User: An exposed leucine with aspartates beside it marks a site on a TIGR04540 family protein from Clostridia. What does a nanobody need in order to fit there?

The target sequence is MRKVYKNPKELATCLKDLVDLYLDDLMTYEKLEEKVSKIVEANKNSIYKNEVINTKLANVLGDLRIDVINKIVKEKN

The starting nanobody is QLQLVESGGGLVQAGGSMRLSCAASRNIRLFTMGWHRQAPGKQRELVAKIDRGGTDYADSVKGRFTISRDNTKNTVYLQMNSLKVEDTAVYYCAAWIEFMDEQYWGQGTQVTVSS

Predicted complex (target, then binder):
């Protein structure tokens, strides 16, 4: 798994698959938090614009996965 | 919690073709799926794998074997063409997630290539 993504679709797909592993009970929340936090830290400016997940990623993720990601990021702050 | 069942093995003449199937007990969309083989007296080796990023093959089978998946049937296939005697082995279906420790294996299916 890469940490830095230049392609927005690849970044969004990575985050979608991680959240889906959690939602499908294939990964614990603790493991999800670890993986998502590392990706967000390495790609923060590609993911967030004005503290909101940018539209390109949001279109791929959907509201439910965005809520999960935002919860993880808020808890780390 | 993931069960894998291989089918399609048997006896085939050199130069022939055979298709192996691996049925999964649940949705395999998020898994890396692979075929491994073990010939007598040799270590088990990865032959082919497939994930969302694509396919990868061992050098010894490139151009002859094709892995594919049908997510609607939760099934993975290995199409084996131009078979050689050295392809004789027990073929195992496997499933894993790359950053997780757990791997799931089928019981294996024998492929015997005769000259």
């Amino acid at each position: 798994m890469r940490k830095v993504y230049k392609n927005p679709k690849e970044l969004a797909t990575c985050l979608k698959d991680l959240v889906d592993l959690y939602l499908d009970d294939l990964m614990t929340y603790e493991k999800l938090e670890e993986k998502v936090s590392k990706i967000v830290e390495a790609n923060k400016n590609s993911i967030y614009k004005n503290e909101v997940i940018n539209t390109k990623l949001a279109n791929v993720l959907g509201d439910l996965r965005i809520d999960v990601i935002n919860k993880i990021v808020k808890e780390k702050n | 919690q993931l069960q894998l069942v291989e089918s399609g093995g048997g006896l085939v003449q050199a130069g022939g073709s055979m298709r192996l199937s691996c049925a999964a007990s649940r949705n395999i969309r998020l898994f890396t799926m692979g075929w491994h083989r073990q010939a007598p007296g040799k270590q088990r080796e990865l032959v082919a794998k497939i994930d969302r990023g694509g396919t990868d093959y061992a050098d010894s089978v490139k151009g002859r074997f094709t892995i594919s998946r049908d997510n609607t049937k939760n099934t993975v296939y290995l199409q084996m063409n131009s078979l050689k005697v050295e392809d004789t082995a027990v073929y195992y279906c496997a499933a894993w997630i790359e950053f997780m420790d757990e791997q799931y294996w089928g019981q294996g299916t024998q492929v015997t290539v005769s000259s």

Reply: That leucine is the target's Leu21, in a helix with Asp17, Asp20 and Asp24, just before a loop carrying Leu26 and Met27. The nanobody's Leu30, Ile97 and Phe99 gather around it. Every structure and every verdict on binding here comes from computation, with no measurement behind it. Numbering runs sequentially along each chain, and each candidate is compared with the reference, the best design so far.

User: What does Leu30Met do in CDR1, the first binding loop?

Reply: It is predicted to bind far worse. Leu30 rests against the target's Asp17, Asp20 and Leu21, whereas with methionine the nanobody has no reliable placement. Both side chains are hydrophobic, so leucine's branched shape may be what matters.

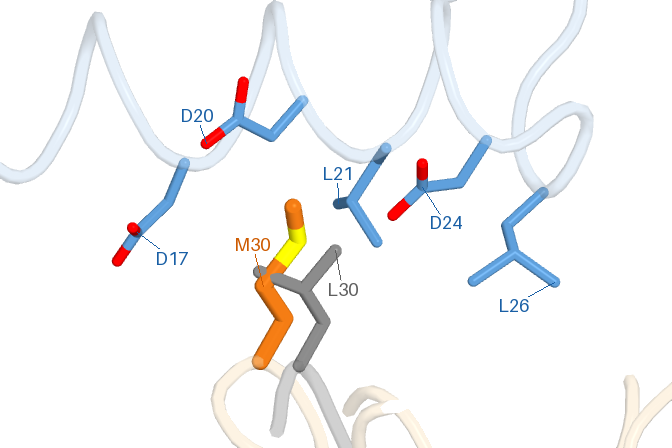
Leu30Met near Asp17, Asp20 and Leu21, with the old side chain gray, the new one orange and target residues blue. Throughout, dashed lines are the polar contacts of just the one model drawn; the description keeps to bonds found in a majority of the models.

User: And Leu30Phe/Arg52Lys, which also reaches into CDR2?

Reply: This candidate comes out far behind in the prediction. It alters both the Leu30 packing and Arg52, which touches the target's Thr13 and forms a salt bridge with Asp17. No dependable pose emerges, and the two effects cannot be separated.

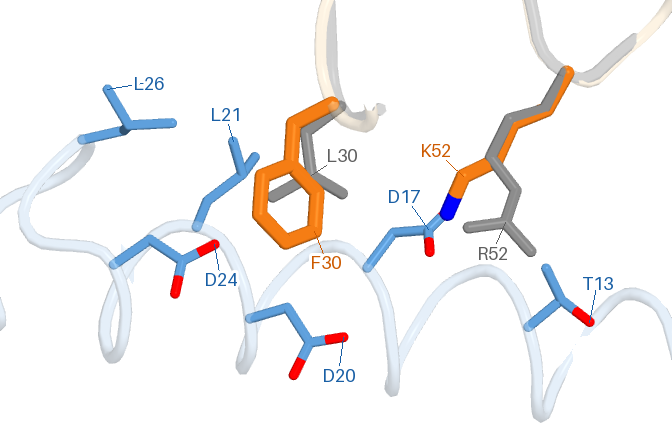
Leu30Phe/Arg52Lys laid onto the reference pose, near target Thr13, Asp17, Asp20 and Leu21.

User: How about Met100Ile in CDR3?

Reply: Predicted binding is reduced. Met100 only grazes the target's Leu26, yet isoleucine leaves the docking uncertain. So faint a contact does not explain the loss.

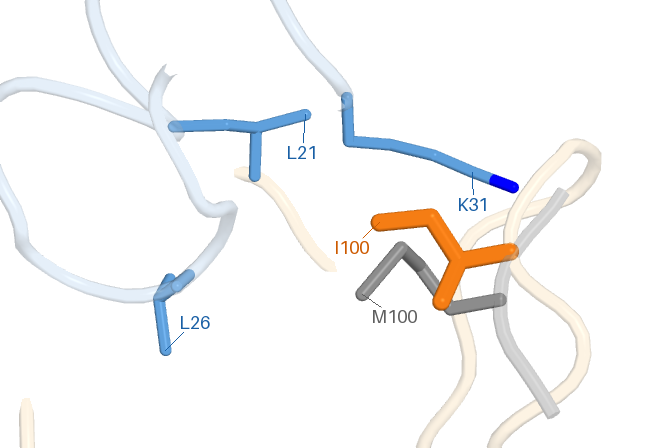
Met100Ile beside target Leu21, Leu26 and Lys31.

User: What happens with Arg29Ala in CDR1?

Reply: The edit is predicted to be strongly deleterious. Arg29 forms a salt bridge with the target's Asp20, which short, uncharged alanine cannot do. The complex is no longer modelled with confidence, suggesting that this charge pair helps position the loop.

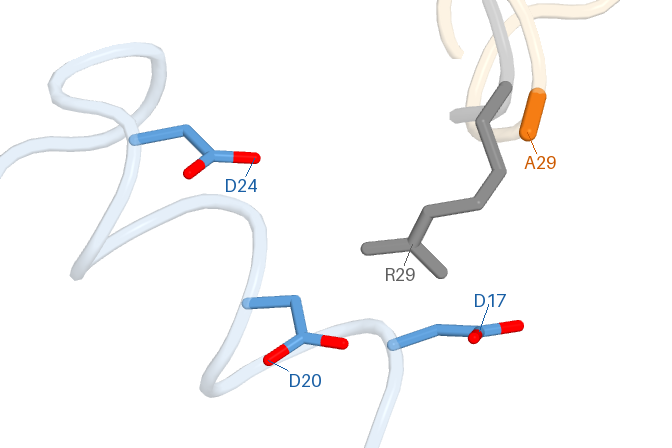
Arg29Ala with target Asp17, Asp20 and Asp24.

User: And Phe99Gln in CDR3?

Reply: Predicted binding is greatly improved, and this candidate becomes the reference. Phenylalanine lies against the target's Met1, Leu18, Leu21, Met27 and Lys35. Glutamine keeps Met1 and Leu18, touches and hydrogen-bonds to Asp17, and makes a backbone hydrogen bond to Lys35.

The pose also shifts. The nanobody's Phe31 and Met100 reach Leu21, its Asp101 forms a salt bridge with Lys35, and its Leu30 leaves Asp17. The gain may come from this reseating as much as from the polar amide itself.

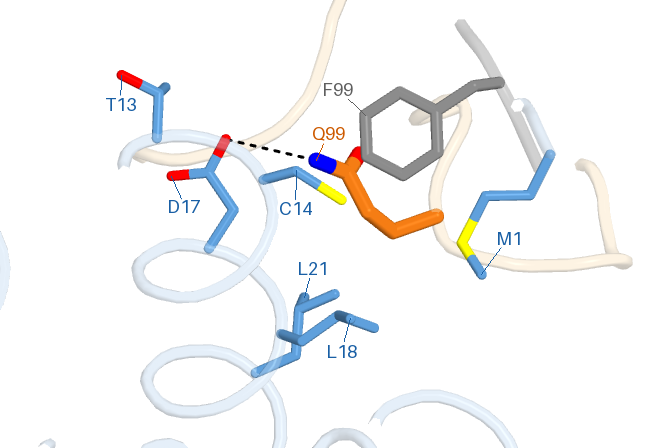
Phe99Gln with the old binder laid onto the new pose, near target Met1, Asp17, Leu18 and Leu21.

User: How does Phe31Leu/Gln103Glu fare, across CDR1 and CDR3?

Reply: It comes out ahead in the prediction, so both edits carry forward. Leu31 keeps phenylalanine's contact with the target's Leu26 but gives up Leu21, while position 103 has no lasting contact either way. The nanobody's Asn27 now meets Asp24, and its Ile97 meets Leu26. Its Gln99 takes over from Met100 at Leu21, losing Met1 and the hydrogen bond to Asp17. A smaller residue at 31 may let its neighbours settle, but neither edit is tested alone.

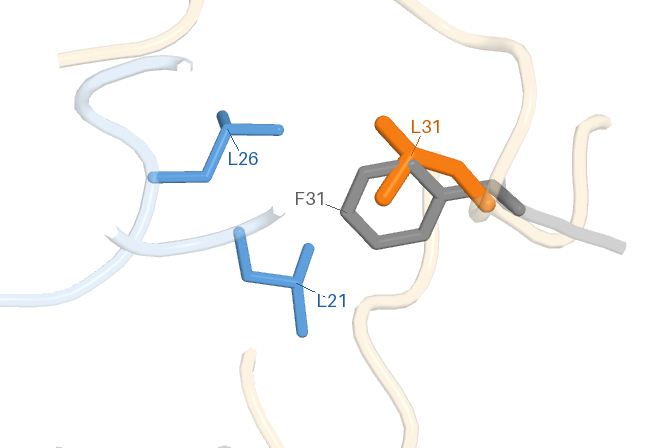
Phe31Leu beside target Leu21 and Leu26.

User: What about Arg29Ile/Leu30Ile?

Reply: The pair is predicted to bind worse. Ile30 touches the target's Asp17, Asp20 and Leu21, as Leu30 does in this reference, but Ile29 loses the salt bridge to Asp20. The nanobody's Asn27 and Leu31 also lose their contacts, though its Arg26 gains a hydrogen bond to the backbone of Asp24. The missing charge pair is a plausible cause, in line with Arg29Ala.

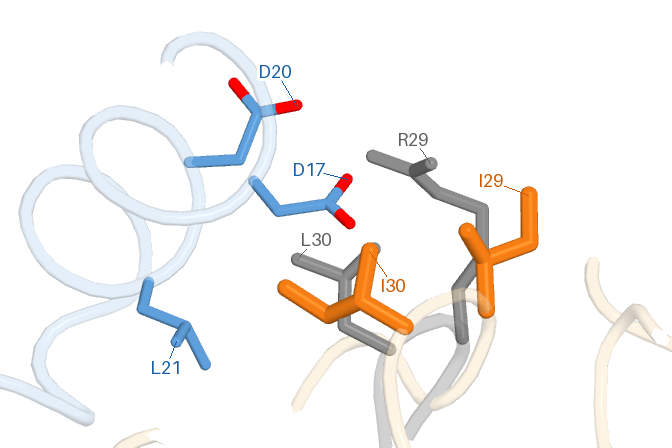
Arg29Ile/Leu30Ile with target Asp17, Asp20 and Leu21.

User: And Arg52Tyr/Ile97Val, in CDR2 and CDR3?

Reply: Predicted binding is sharply reduced. In the reference, Arg52 pairs with the target's Asp17, and Ile97 spans its Leu21 and Leu26. Tyrosine removes the charge and valine shortens the hydrophobic reach. With no trustworthy pose, either could be responsible.

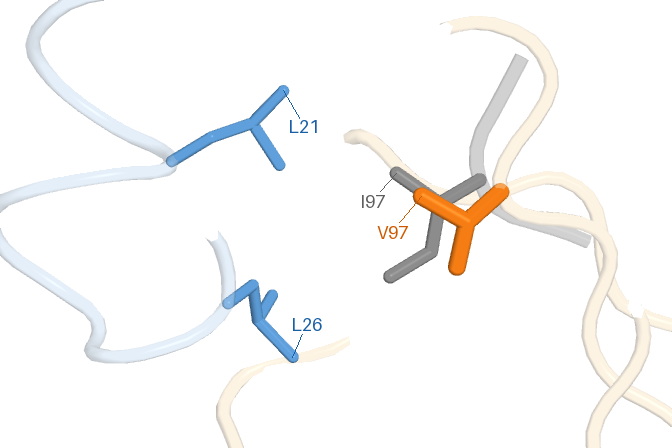
Ile97Val laid onto the reference pose, beside target Leu21 and Leu26.

User: Where does Leu30His/Met100Tyr land?

Reply: Far behind in the prediction. His30 hydrogen-bonds to the target's Asp20 but loses leucine's contacts with Asp17 and Leu21. Met100 by now lies against the target's Met27 and Lys31, and tyrosine retains only Lys31. Both positions give up a hydrophobic partner, which probably outweighs the new bond.

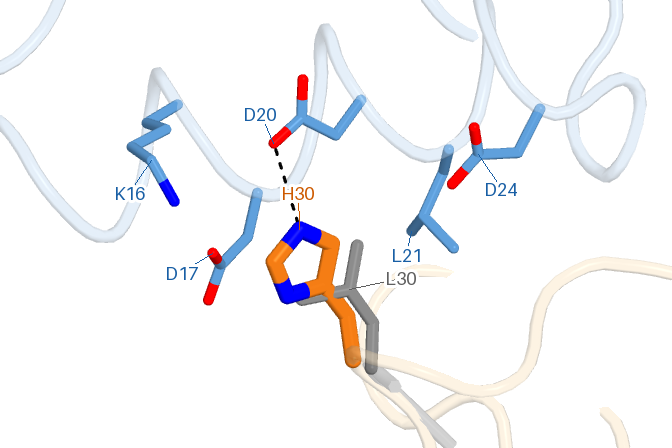
Leu30His among target Lys16, Asp17, Asp20, Leu21 and Asp24.

User: What does Gln99Asp/Met100Leu do?

Reply: It is predicted to bind much worse. Gln99 sits against the target's Leu18 and Leu21 with a backbone hydrogen bond to Lys35, whereas aspartate merely brushes Met1 and Lys35. Leu100 keeps Lys31 and trades Met27 for Lys35. The nanobody's Arg26 gains a salt bridge to Asp25, but its Asn27 leaves Asp24 and its Ile97 leaves Leu26. A short, charged side chain may suit the target's leucines poorly, though the edits are not separated here.

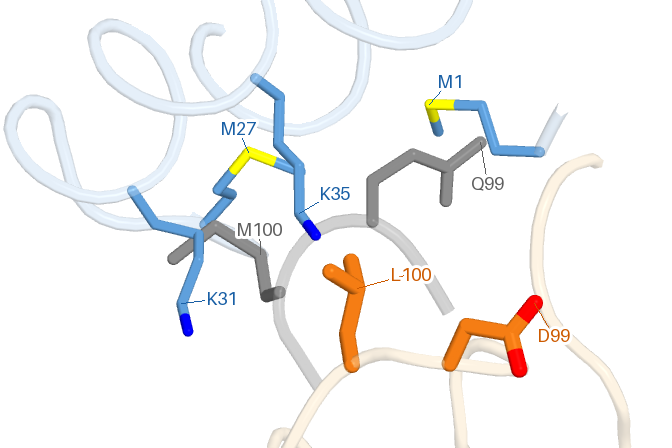
Gln99Asp/Met100Leu with the old binder laid onto the new pose, near target Met1, Met27, Lys31 and Lys35.

User: And Leu30His by itself?

Reply: That is predicted to be deleterious. Histidine touches the target's Asp17 and hydrogen-bonds to Asp20, but again loses Leu21, so a polar bond seems a poor trade for covering that leucine. The drop is smaller than with Leu30His/Met100Tyr, implying that tyrosine adds a cost there.

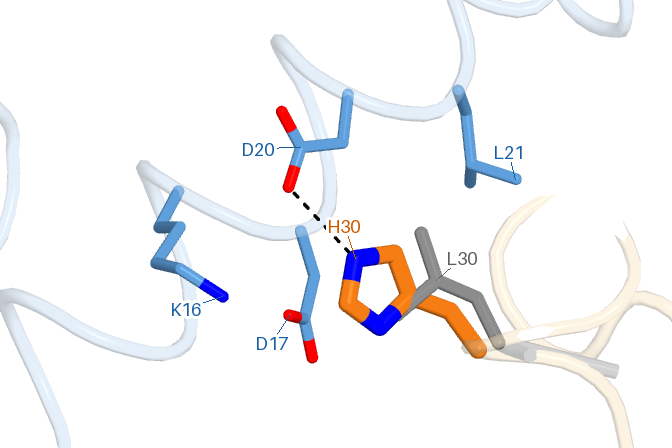
Leu30His with target Lys16, Asp17, Asp20 and Leu21.

User: How about Asn27Gln/Leu31Tyr, both in CDR1?

Reply: This candidate falls far behind in the prediction. Asn27 touches the target's Asp24 and Leu31 its Leu26, and enlarging both leaves no convincing pose. Crowding at either position is possible.

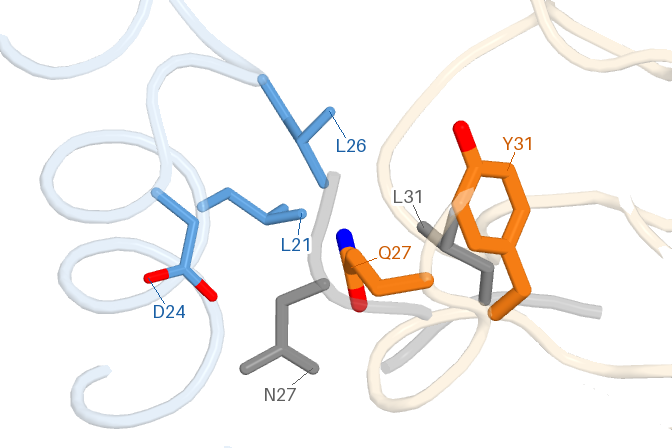
Asn27Gln/Leu31Tyr near target Leu21, Asp24 and Leu26.

User: What follows from Arg26Asp/Met100Asp, in CDR1 and CDR3?

Reply: Predicted binding is greatly reduced. Arg26 leans on the target's Leu26, and Met100 on its Met27 and Lys31, but the aspartate version cannot be placed reliably. Both edits remove long packing surfaces, and a negative charge at nanobody position 26 may also repel the target's Asp24 and Asp25.

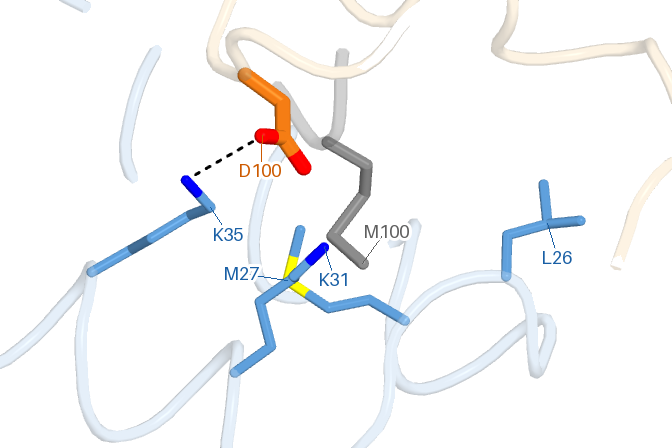
Met100Asp with target Leu26, Met27, Lys31 and Lys35.

User: And Asn27Ser?

Reply: It is predicted to be neutral, and the reference keeps asparagine. Serine touches the target's Asp24 too, so another small, uncharged polar residue appears to serve.

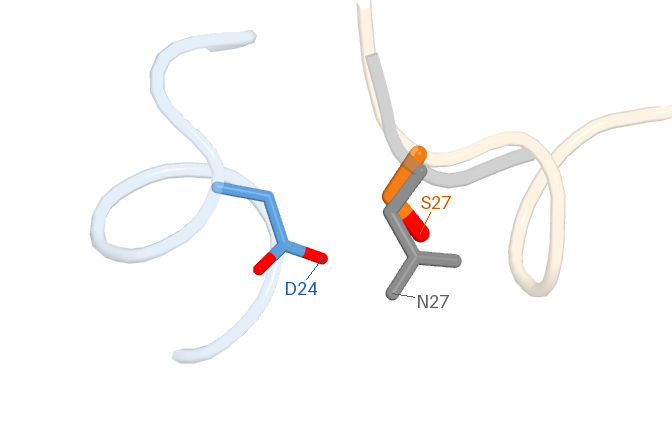
Asn27Ser beside target Asp24.

User: What about Asn27Asp?

Reply: This one is predicted to bind worse. Aspartate has nearly asparagine's shape but puts a negative charge next to the target's Asp24, making repulsion the likely cause. The nanobody's Arg29 also ends up near a like charge, the target's Lys16.

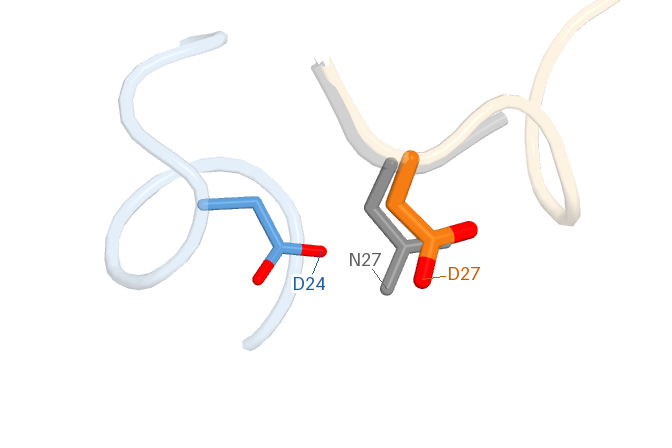
Asn27Asp beside target Asp24.

User: How does Trp96Tyr/Met100Leu fare in CDR3?

Reply: The pair is predicted to be beneficial, and both edits join the reference. Leu100 keeps methionine's contacts with the target's Met27 and Lys31 and adds Lys35, plausibly using the lysines' hydrocarbon stems. Position 96 makes no persistent contact before or after, though an indirect contribution remains possible. The result also points to aspartate as the likelier problem in Gln99Asp/Met100Leu.

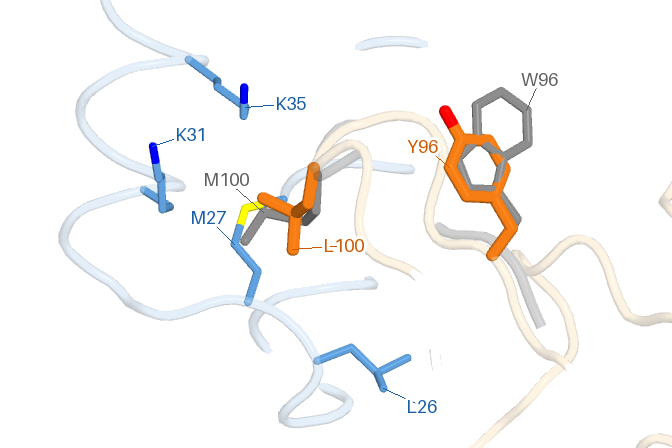
Trp96Tyr/Met100Leu with target Leu26, Met27, Lys31 and Lys35.

User: And Leu31Tyr alone?

Reply: It is predicted to bind far worse. Leu31 rests on the target's Leu26, and with tyrosine the placement becomes uncertain. Earlier designs accommodate phenylalanine here, so the hydroxyl or the changed surroundings may matter more than the ring. This edit could also account for the Asn27Gln/Leu31Tyr result.

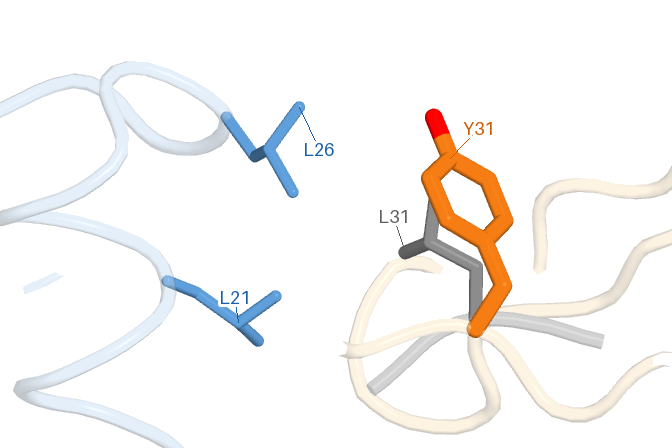
Leu31Tyr near target Leu21 and Leu26.

User: What does Arg52Asn do?

Reply: Predicted binding is essentially unchanged, and arginine stays. Asparagine loses the salt bridge to the target's Asp17 and makes no stable contact instead, so that bridge looks dispensable. This casts suspicion on Leu30Phe and Ile97Val in the earlier pairs, although lysine and tyrosine at 52 are never tested alone.

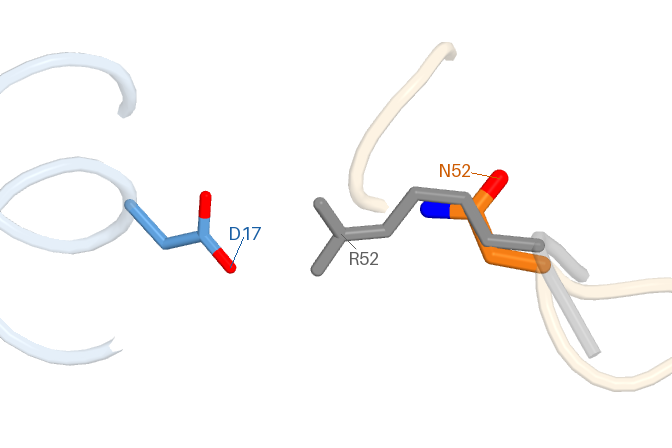
Arg52Asn beside target Asp17.

User: Which design is best overall?

Reply: The one carrying Phe31Leu/Trp96Tyr/Phe99Gln/Met100Leu/Gln103Glu. It is predicted to bind far better than the start, with a confidently modelled interface.

Its sequence is QLQLVESGGGLVQAGGSMRLSCAASRNIRLLTMGWHRQAPGKQRELVAKIDRGGTDYADSVKGRFTISRDNTKNTVYLQMNSLKVEDTAVYYCAAYIEQLDEEYWGQGTQVTVSS

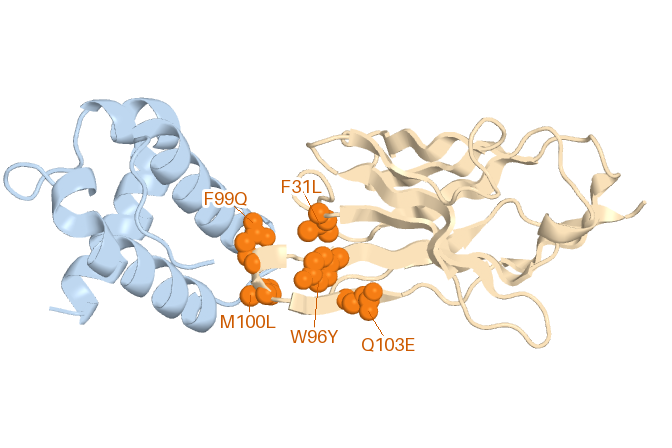
The whole final complex, with the target pale blue, the binder pale orange and side chains that differ from the start as orange spheres.

User: So what does this target want from a binder?

Reply: The predictions favor aliphatic side chains over its Leu21 and Leu26, supplied by the nanobody's Leu30, Leu31 and Ile97, with Arg26 also lying against Leu26. Along the acidic edge, they favor Arg29 paired with the target's Asp20, and a small neutral residue, asparagine or serine, at position 27 beside Asp24. The salt bridge from Arg52 appears optional.

In CDR3, they favor glutamine at 99, against the target's Leu18 and Leu21 with a backbone hydrogen bond to Lys35. They also favor leucine at 100, across the target's Met27, Lys31 and Lys35, at least alongside Tyr96.

Single edits argue against methionine or histidine at nanobody position 30, tyrosine at 31, alanine at 29, aspartate at 27 and isoleucine at 100. Paired edits argue, less directly, against aspartate at 26, 99 or 100 and tyrosine at 100.